Review of antibody variants against an IS200/IS605 family transposase

The antibody Fv covered a mostly helical surface of this bacterial transposase. One stretch offered glutamines, basic side chains and a few hydrophobic residues, while another, near the C-terminus, offered asparagines and a cluster of glutamates. All structures and binding effects described here came from computation rather than measurement.

Target sequence: MPHRSFSKIYLHITWHTKENRPLIDQKSLKSLQQLVRIRCEIEREVQFITFGGYQNYVHLAVKIPPTLNISKWIGEIKGYTSHELTTRTQTKQFSWQEGYGVVSFSSRDFNMIVNYVENQEEHHQSNNLFDNLEKITE

Starting heavy and light chains: VH: EVQLQESGPGLVKPSQSLSLTCTVTGYSITGWFEWNWLRQLPGNKLEWMGYITTSGDTEYNPSLKRRISITRDTSKNQFFLQLNSVTTEDTATYYCARSRVSLVMYMSYWGQGTSVTVSS VL: DIQMTQTTSSLSASLGDRVTISCRASQDIDNMLNWYQQKPDGTVKLLIYYAQVLRSGVPSRFSGSGSGTDYSLTISNLDQDDIATYFCQQGYSEPYTFGGGTKLEIK

Residues are numbered sequentially along each chain, not by an antibody numbering scheme.

Trial 1. Light R55Y replaced a CDR-L2 arginine that only grazed target Asn115. Given this change, the binder was predicted to bind about as well as the starting design, which remained the current lead. Tyrosine made the same faint contact, and heavy Val101 lost its backbone hydrogen bond to target Gln33. The position was probably too peripheral for its charge to matter much.

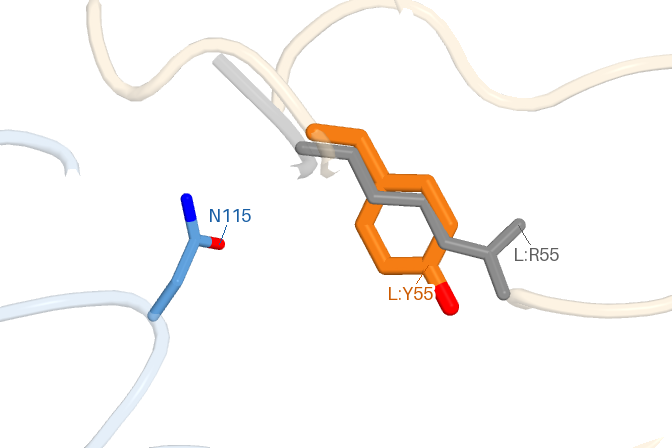
Light R55Y beside target Asn115, with the old side chain in gray, the new one in orange and target residues in blue. Throughout, dashed lines are the polar contacts of just the one model drawn; some don't hold up in repeat predictions, and the text doesn't count them.

Trial 2. Heavy S55D changed a CDR-H2 serine in marginal contact with target Gln26. The variant was predicted to be affinity-enhancing and became the current lead. Aspartate stayed just as marginal, but nearby heavy Asp57 gained a salt bridge with target Lys27. A more acidic loop may have suited this lysine-bearing end of the helix.

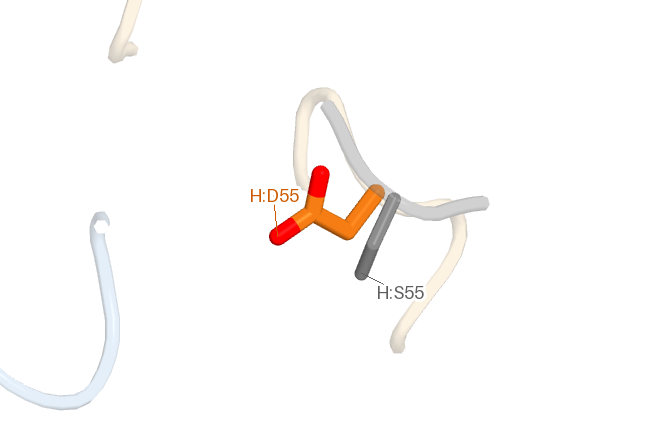
Heavy S55D, with no target residue close enough to be drawn.

Trial 3. Heavy F33K replaced a CDR-H1 phenylalanine that lay against target Glu121 and Glu122 and hydrogen-bonded to target Gln26 through its backbone. Predicted recognition of the target was about equal to that of the current lead, so the change was set aside. Lysine kept the backbone bond and formed salt bridges with both glutamates. Exposed charges give up water to pair, which may explain why they did no better than the ring.

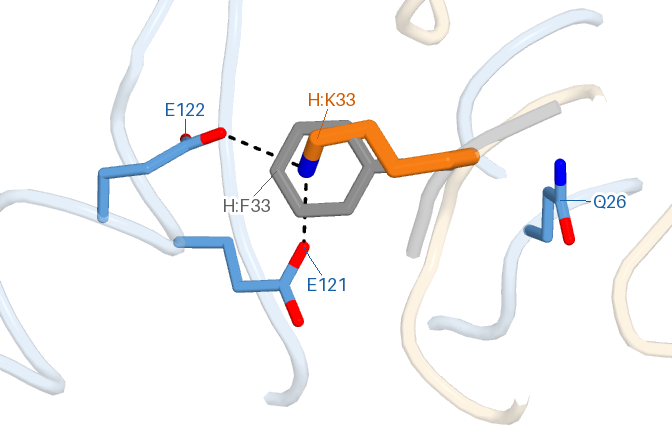
Heavy F33K with target Gln26, Glu121 and Glu122.

Trial 4. Heavy W32M replaced a CDR-H1 tryptophan that spanned target Ile24, Asp25, Gln26, Leu29, Tyr54, Gln55 and Glu121, with a backbone hydrogen bond to the last. Under this change, computed affinity moved downward, and the current lead stood. Methionine reached only Asp25, Gln26, Leu29 and Glu121. The backbone bond disappeared, as did the one from heavy Phe33 to target Gln26. In this background, the slimmer side chain apparently left the patch less well covered.

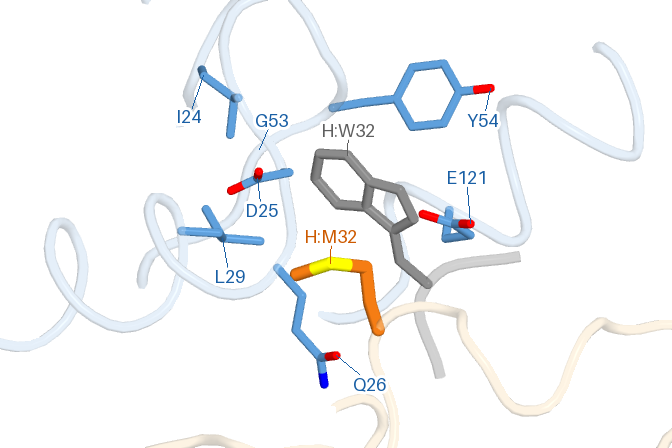
Heavy W32M with target Ile24, Asp25, Gln26, Leu29, Gly53, Tyr54 and Glu121.

Trial 5. Heavy T54M + heavy D55E + light V53D + light L54I altered both CDR2 loops. Heavy Thr54 had a backbone hydrogen bond to target Gln26, which heavy Asp55 brushed. Light Val53 rested on target Val114, and the light Leu54 backbone bonded to target Asn111 and Asn115. The mutant was expected to bind far less avidly than the current lead and was dropped. No reliable bound arrangement emerged, so there were no new contacts to read. A carboxylate facing a valine was one plausible liability, but no change was isolated.

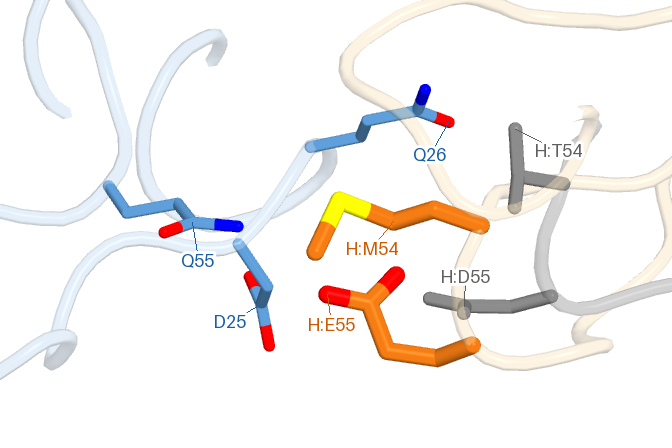
Heavy D55E + heavy T54M with target Asp25, Gln26 and Gln55.

Trial 6. Heavy L103T shortened a CDR-H3 leucine nestled against target Gln33, Gln34, Arg37 and Phe48. The predicted call was reduced binding, and the change was not kept. Threonine retained only Phe48, and heavy Val101 lost its backbone bond to target Gln33. Leucine's longer, nonpolar side chain probably suited a site formed by an aromatic ring and the carbon stems of polar residues.

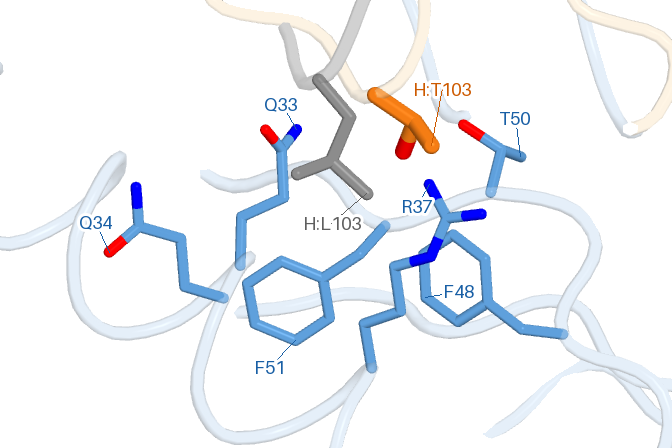
Heavy L103T with target Gln33, Gln34, Arg37, Phe48, Thr50 and Phe51.

Trial 7. Heavy T54S removed a methyl group from the CDR-H2 threonine whose backbone bonded to target Gln26. With this change, the binder was judged likely to bind much as before, leaving the current lead in place. Serine bonded to Gln26 through its side chain instead, while heavy Phe33 lost its backbone bond to that glutamine. The gains and losses seem to have roughly cancelled.

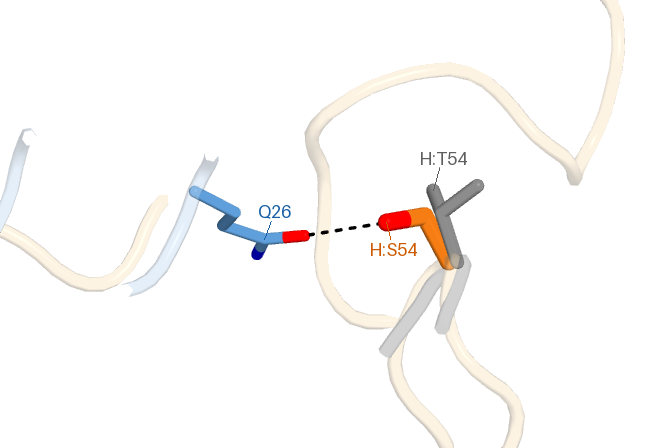
Heavy T54S with target Gln26.

Trial 8. Light Y49K replaced a framework tyrosine that lay across target Val114, Asn115 and Glu118 and hydrogen-bonded to Asn115. The variant was predicted to be strongly affinity-lowering and was discarded. The complex could not be modelled with confidence. Although a glutamate was nearby, a flexible lysine presumably could not replace a broad ring that both covered the helix and supplied a hydroxyl.

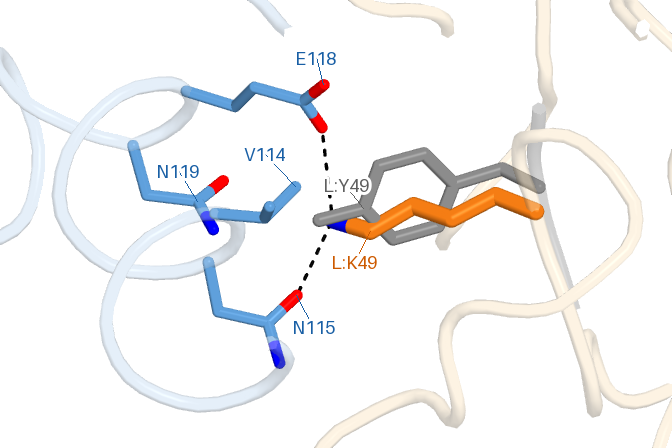
Light Y49K with target Val114, Asn115, Glu118 and Asn119.

Trial 9. Heavy Y106M changed a CDR-H3 tyrosine that hydrogen-bonded to target Glu118. Modelled recognition was poorer than in the current lead, which was retained. Methionine, lacking a hydroxyl, only skimmed the glutamate. Heavy Val101 lost its backbone bond to target Gln33, and heavy Leu103 lost contact with target Arg37, although heavy Trp32 gained a backbone bond to target Gln26. The tyrosine may therefore have steadied its loop as well as engaging the carboxylate.

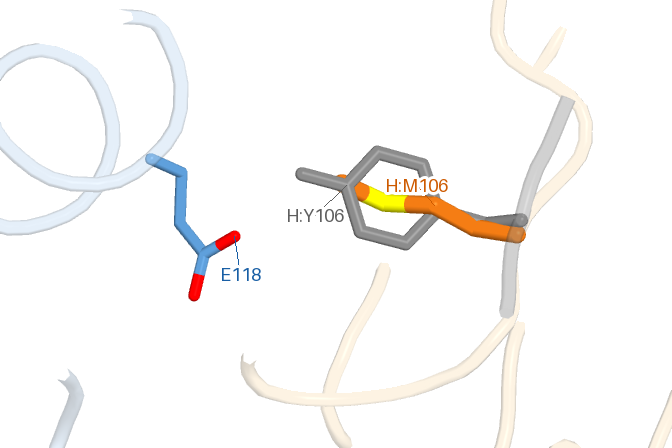
Heavy Y106M with target Glu118.

Trial 10. Heavy W32M + heavy F33K + heavy T54S + light R55Y combined four earlier changes. The heavy residues being replaced all touched target Gln26, with Trp32 also covering the patch around target Leu29 and Phe33 meeting target Glu121 and Glu122. Light Arg55 grazed target Asn115. Under the combination, predicted affinity moved upward, and all four changes entered the current lead. Heavy Met32 contacted target Asp25, Gln26 and Tyr54. Heavy Lys33 kept the backbone bond to Gln26 and paired with target Glu121. Heavy Ser54 bonded to Gln26 through both backbone and side chain, and heavy Thr53 newly leaned against it. Light Tyr55 remained peripheral. None had helped alone, and W32M had hurt, so the loops may have settled around Gln26 cooperatively.

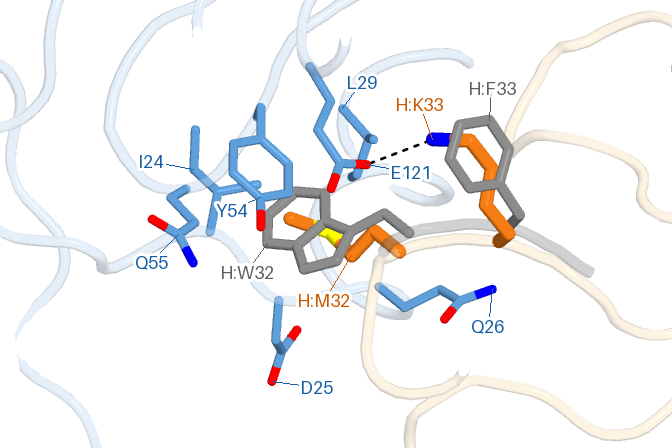
Heavy W32M + heavy F33K with target Ile24, Asp25, Gln26, Leu29, Tyr54, Gln55 and Glu121.

Trial 11. Heavy Y27K replaced a CDR-H1 tyrosine that rested against target Glu121 and hydrogen-bonded to it. The mutant was expected to bind about as avidly as the current lead and was not adopted. Lysine formed no salt bridge and merely brushed target Gln125. Heavy Met32 gained a backbone bond to target Glu121, while heavy Ser54 lost both bonds to target Gln26. The contacts did not explain why these losses cost so little.

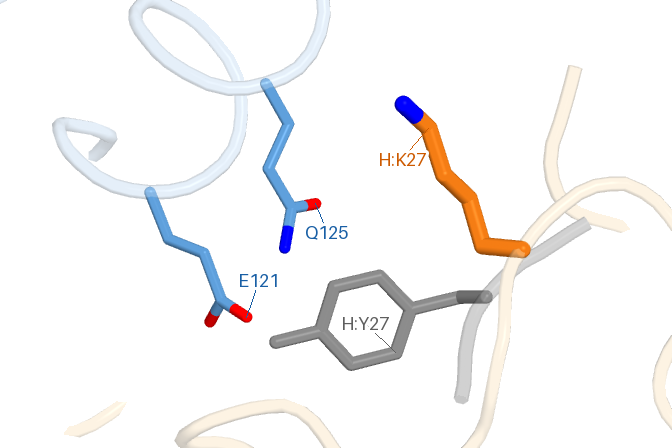
Heavy Y27K with target Glu121 and Gln125.

Trial 12. Heavy Y51W + heavy S54D + light Y49H + light Y50R changed two residues in each chain. Heavy Tyr51 grazed target Lys30, and heavy Ser54 bonded twice to target Gln26. Light Tyr49 covered target Val114, Asn115 and Glu118, while light Tyr50 skimmed target Thr50 and Glu118. The prediction was reduced binding, so the current lead stayed. Heavy Trp51 made no lasting contact, and heavy Asp54 touched Gln26 without hydrogen bonding. Light His49 kept a bond to Asn115 but lost the packing, and light Arg50 bonded to the backbone of target Ile49. Heavy Ser102 gained a backbone bond to target Gln33, but heavy Val101 lost its own, along with its contact to target Leu29. Heavy Lys33 also lost its backbone bond to Gln26. The losses probably outweighed the gains, though no single change could be blamed.

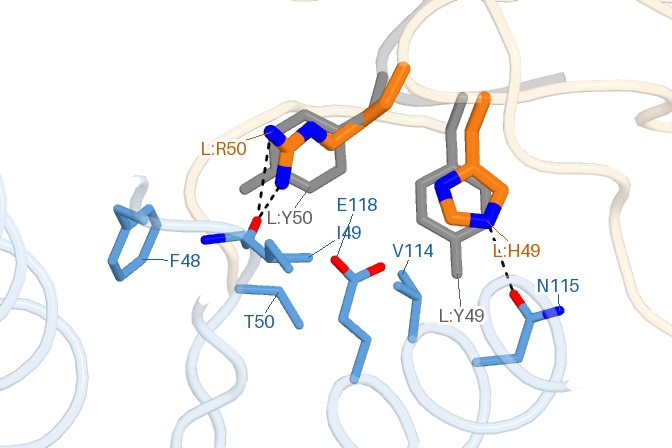
Light Y49H + light Y50R with target Phe48, Ile49, Thr50, Val114, Asn115 and Glu118.

Trial 13. Heavy R100P replaced a CDR-H3 arginine that lay against target Glu118 and Asn119, hydrogen-bonding to the backbone of the first and also to the second. Given this change, the binder was predicted to bind better, and it became the current lead. Proline only grazed Glu118, and heavy Met32 regained contact with target Leu29. The contacts alone hardly explained the gain. Proline restricts the backbone and may have held the loop in a favorable shape.

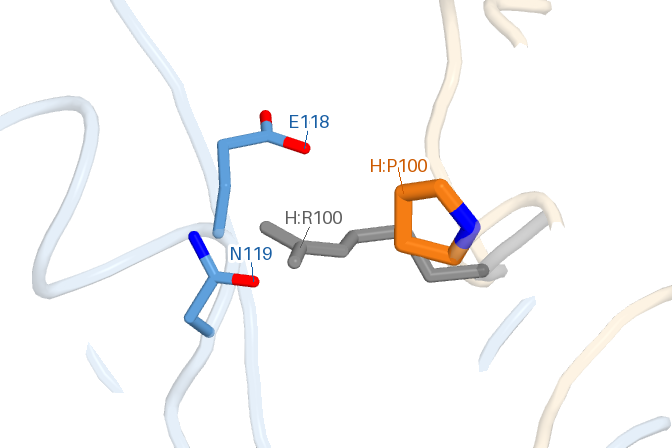
Heavy R100P with target Glu118 and Asn119.

Trial 14. Heavy Y27N + heavy K33W + heavy S102Q + light D30Y altered four partners of charged target residues. Heavy Tyr27 bonded to target Glu121, heavy Lys33 paired with target Glu121 and Glu122, and heavy Ser102 bonded to target Glu118. Light Asp30 paired with target Arg37, though it sat close to the like-charged target Glu41. The variant was predicted to be strongly affinity-lowering and was rejected. Heavy Asn27 bonded to target Gln125, and heavy Trp33 lay against both glutamates while keeping the backbone bond to target Gln26. Heavy Gln102 bonded to target Lys30, Gln33 and the Glu118 backbone, while light Tyr30 scarcely reached Arg37. Heavy Tyr109 gained a bond to Glu122, and heavy Met32 lost target Leu29. The vanished salt bridges may have contributed, but phenylalanine had served as well as lysine at heavy 33, and no change was isolated.

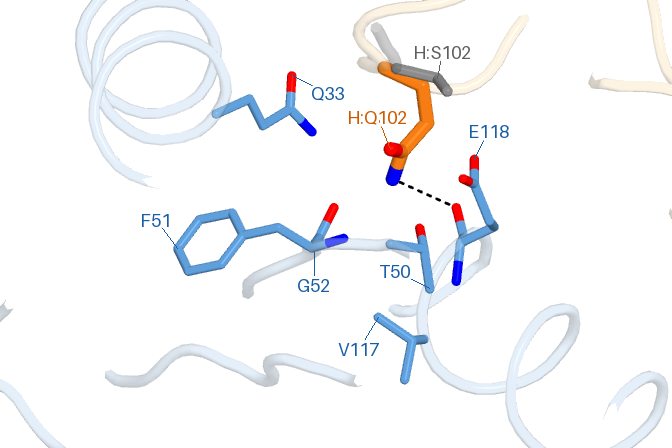
Heavy S102Q with target Gln33, Thr50, Phe51, Gly52, Val117 and Glu118.

The best design overall came from trial 13 and carried heavy W32M + F33K + T54S + S55D + R100P with light R55Y. It was predicted to bind far better than the starting design, with a confidently modelled interface.

Final heavy and light chains: VH: EVQLQESGPGLVKPSQSLSLTCTVTGYSITGMKEWNWLRQLPGNKLEWMGYITSDGDTEYNPSLKRRISITRDTSKNQFFLQLNSVTTEDTATYYCARSPVSLVMYMSYWGQGTSVTVSS VL: DIQMTQTTSSLSASLGDRVTISCRASQDIDNMLNWYQQKPDGTVKLLIYYAQVLYSGVPSRFSGSGSGTDYSLTISNLDQDDIATYFCQQGYSEPYTFGGGTKLEIK

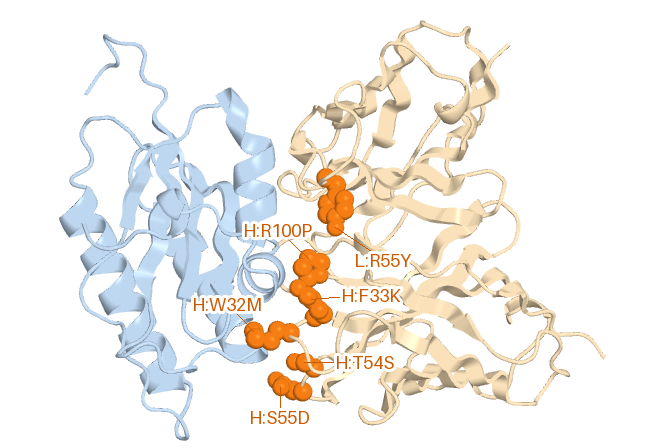
The whole final complex, with the target in pale blue, the binder in pale orange and side chains that differ from the start as orange spheres.

For this target, the predictions favored tyrosine at light 49 over target Val114 and Asn115, a leucine-sized hydrophobe at heavy 103 against target Arg37 and Phe48, and a tyrosine hydroxyl at heavy 106 for target Glu118. Around target Gln26, they favored heavy Met32, Lys33 and Ser54 in a set that included light Tyr55; without those companions, tryptophan was preferred at heavy 32. Aspartate at heavy 55 and proline at heavy 100 each helped despite little direct contact. The final model also paired heavy Glu34 with target Lys30, heavy Arg98 with target Glu122 and light Asp30 with target Arg37, though none of these was tested alone. Heavy 27 and light 55 tolerated the single changes tried. The predictions argued against shrinking heavy 103, removing the tyrosines at light 49 and heavy 106, or assuming that a lysine near the target's glutamates would be enough to improve binding.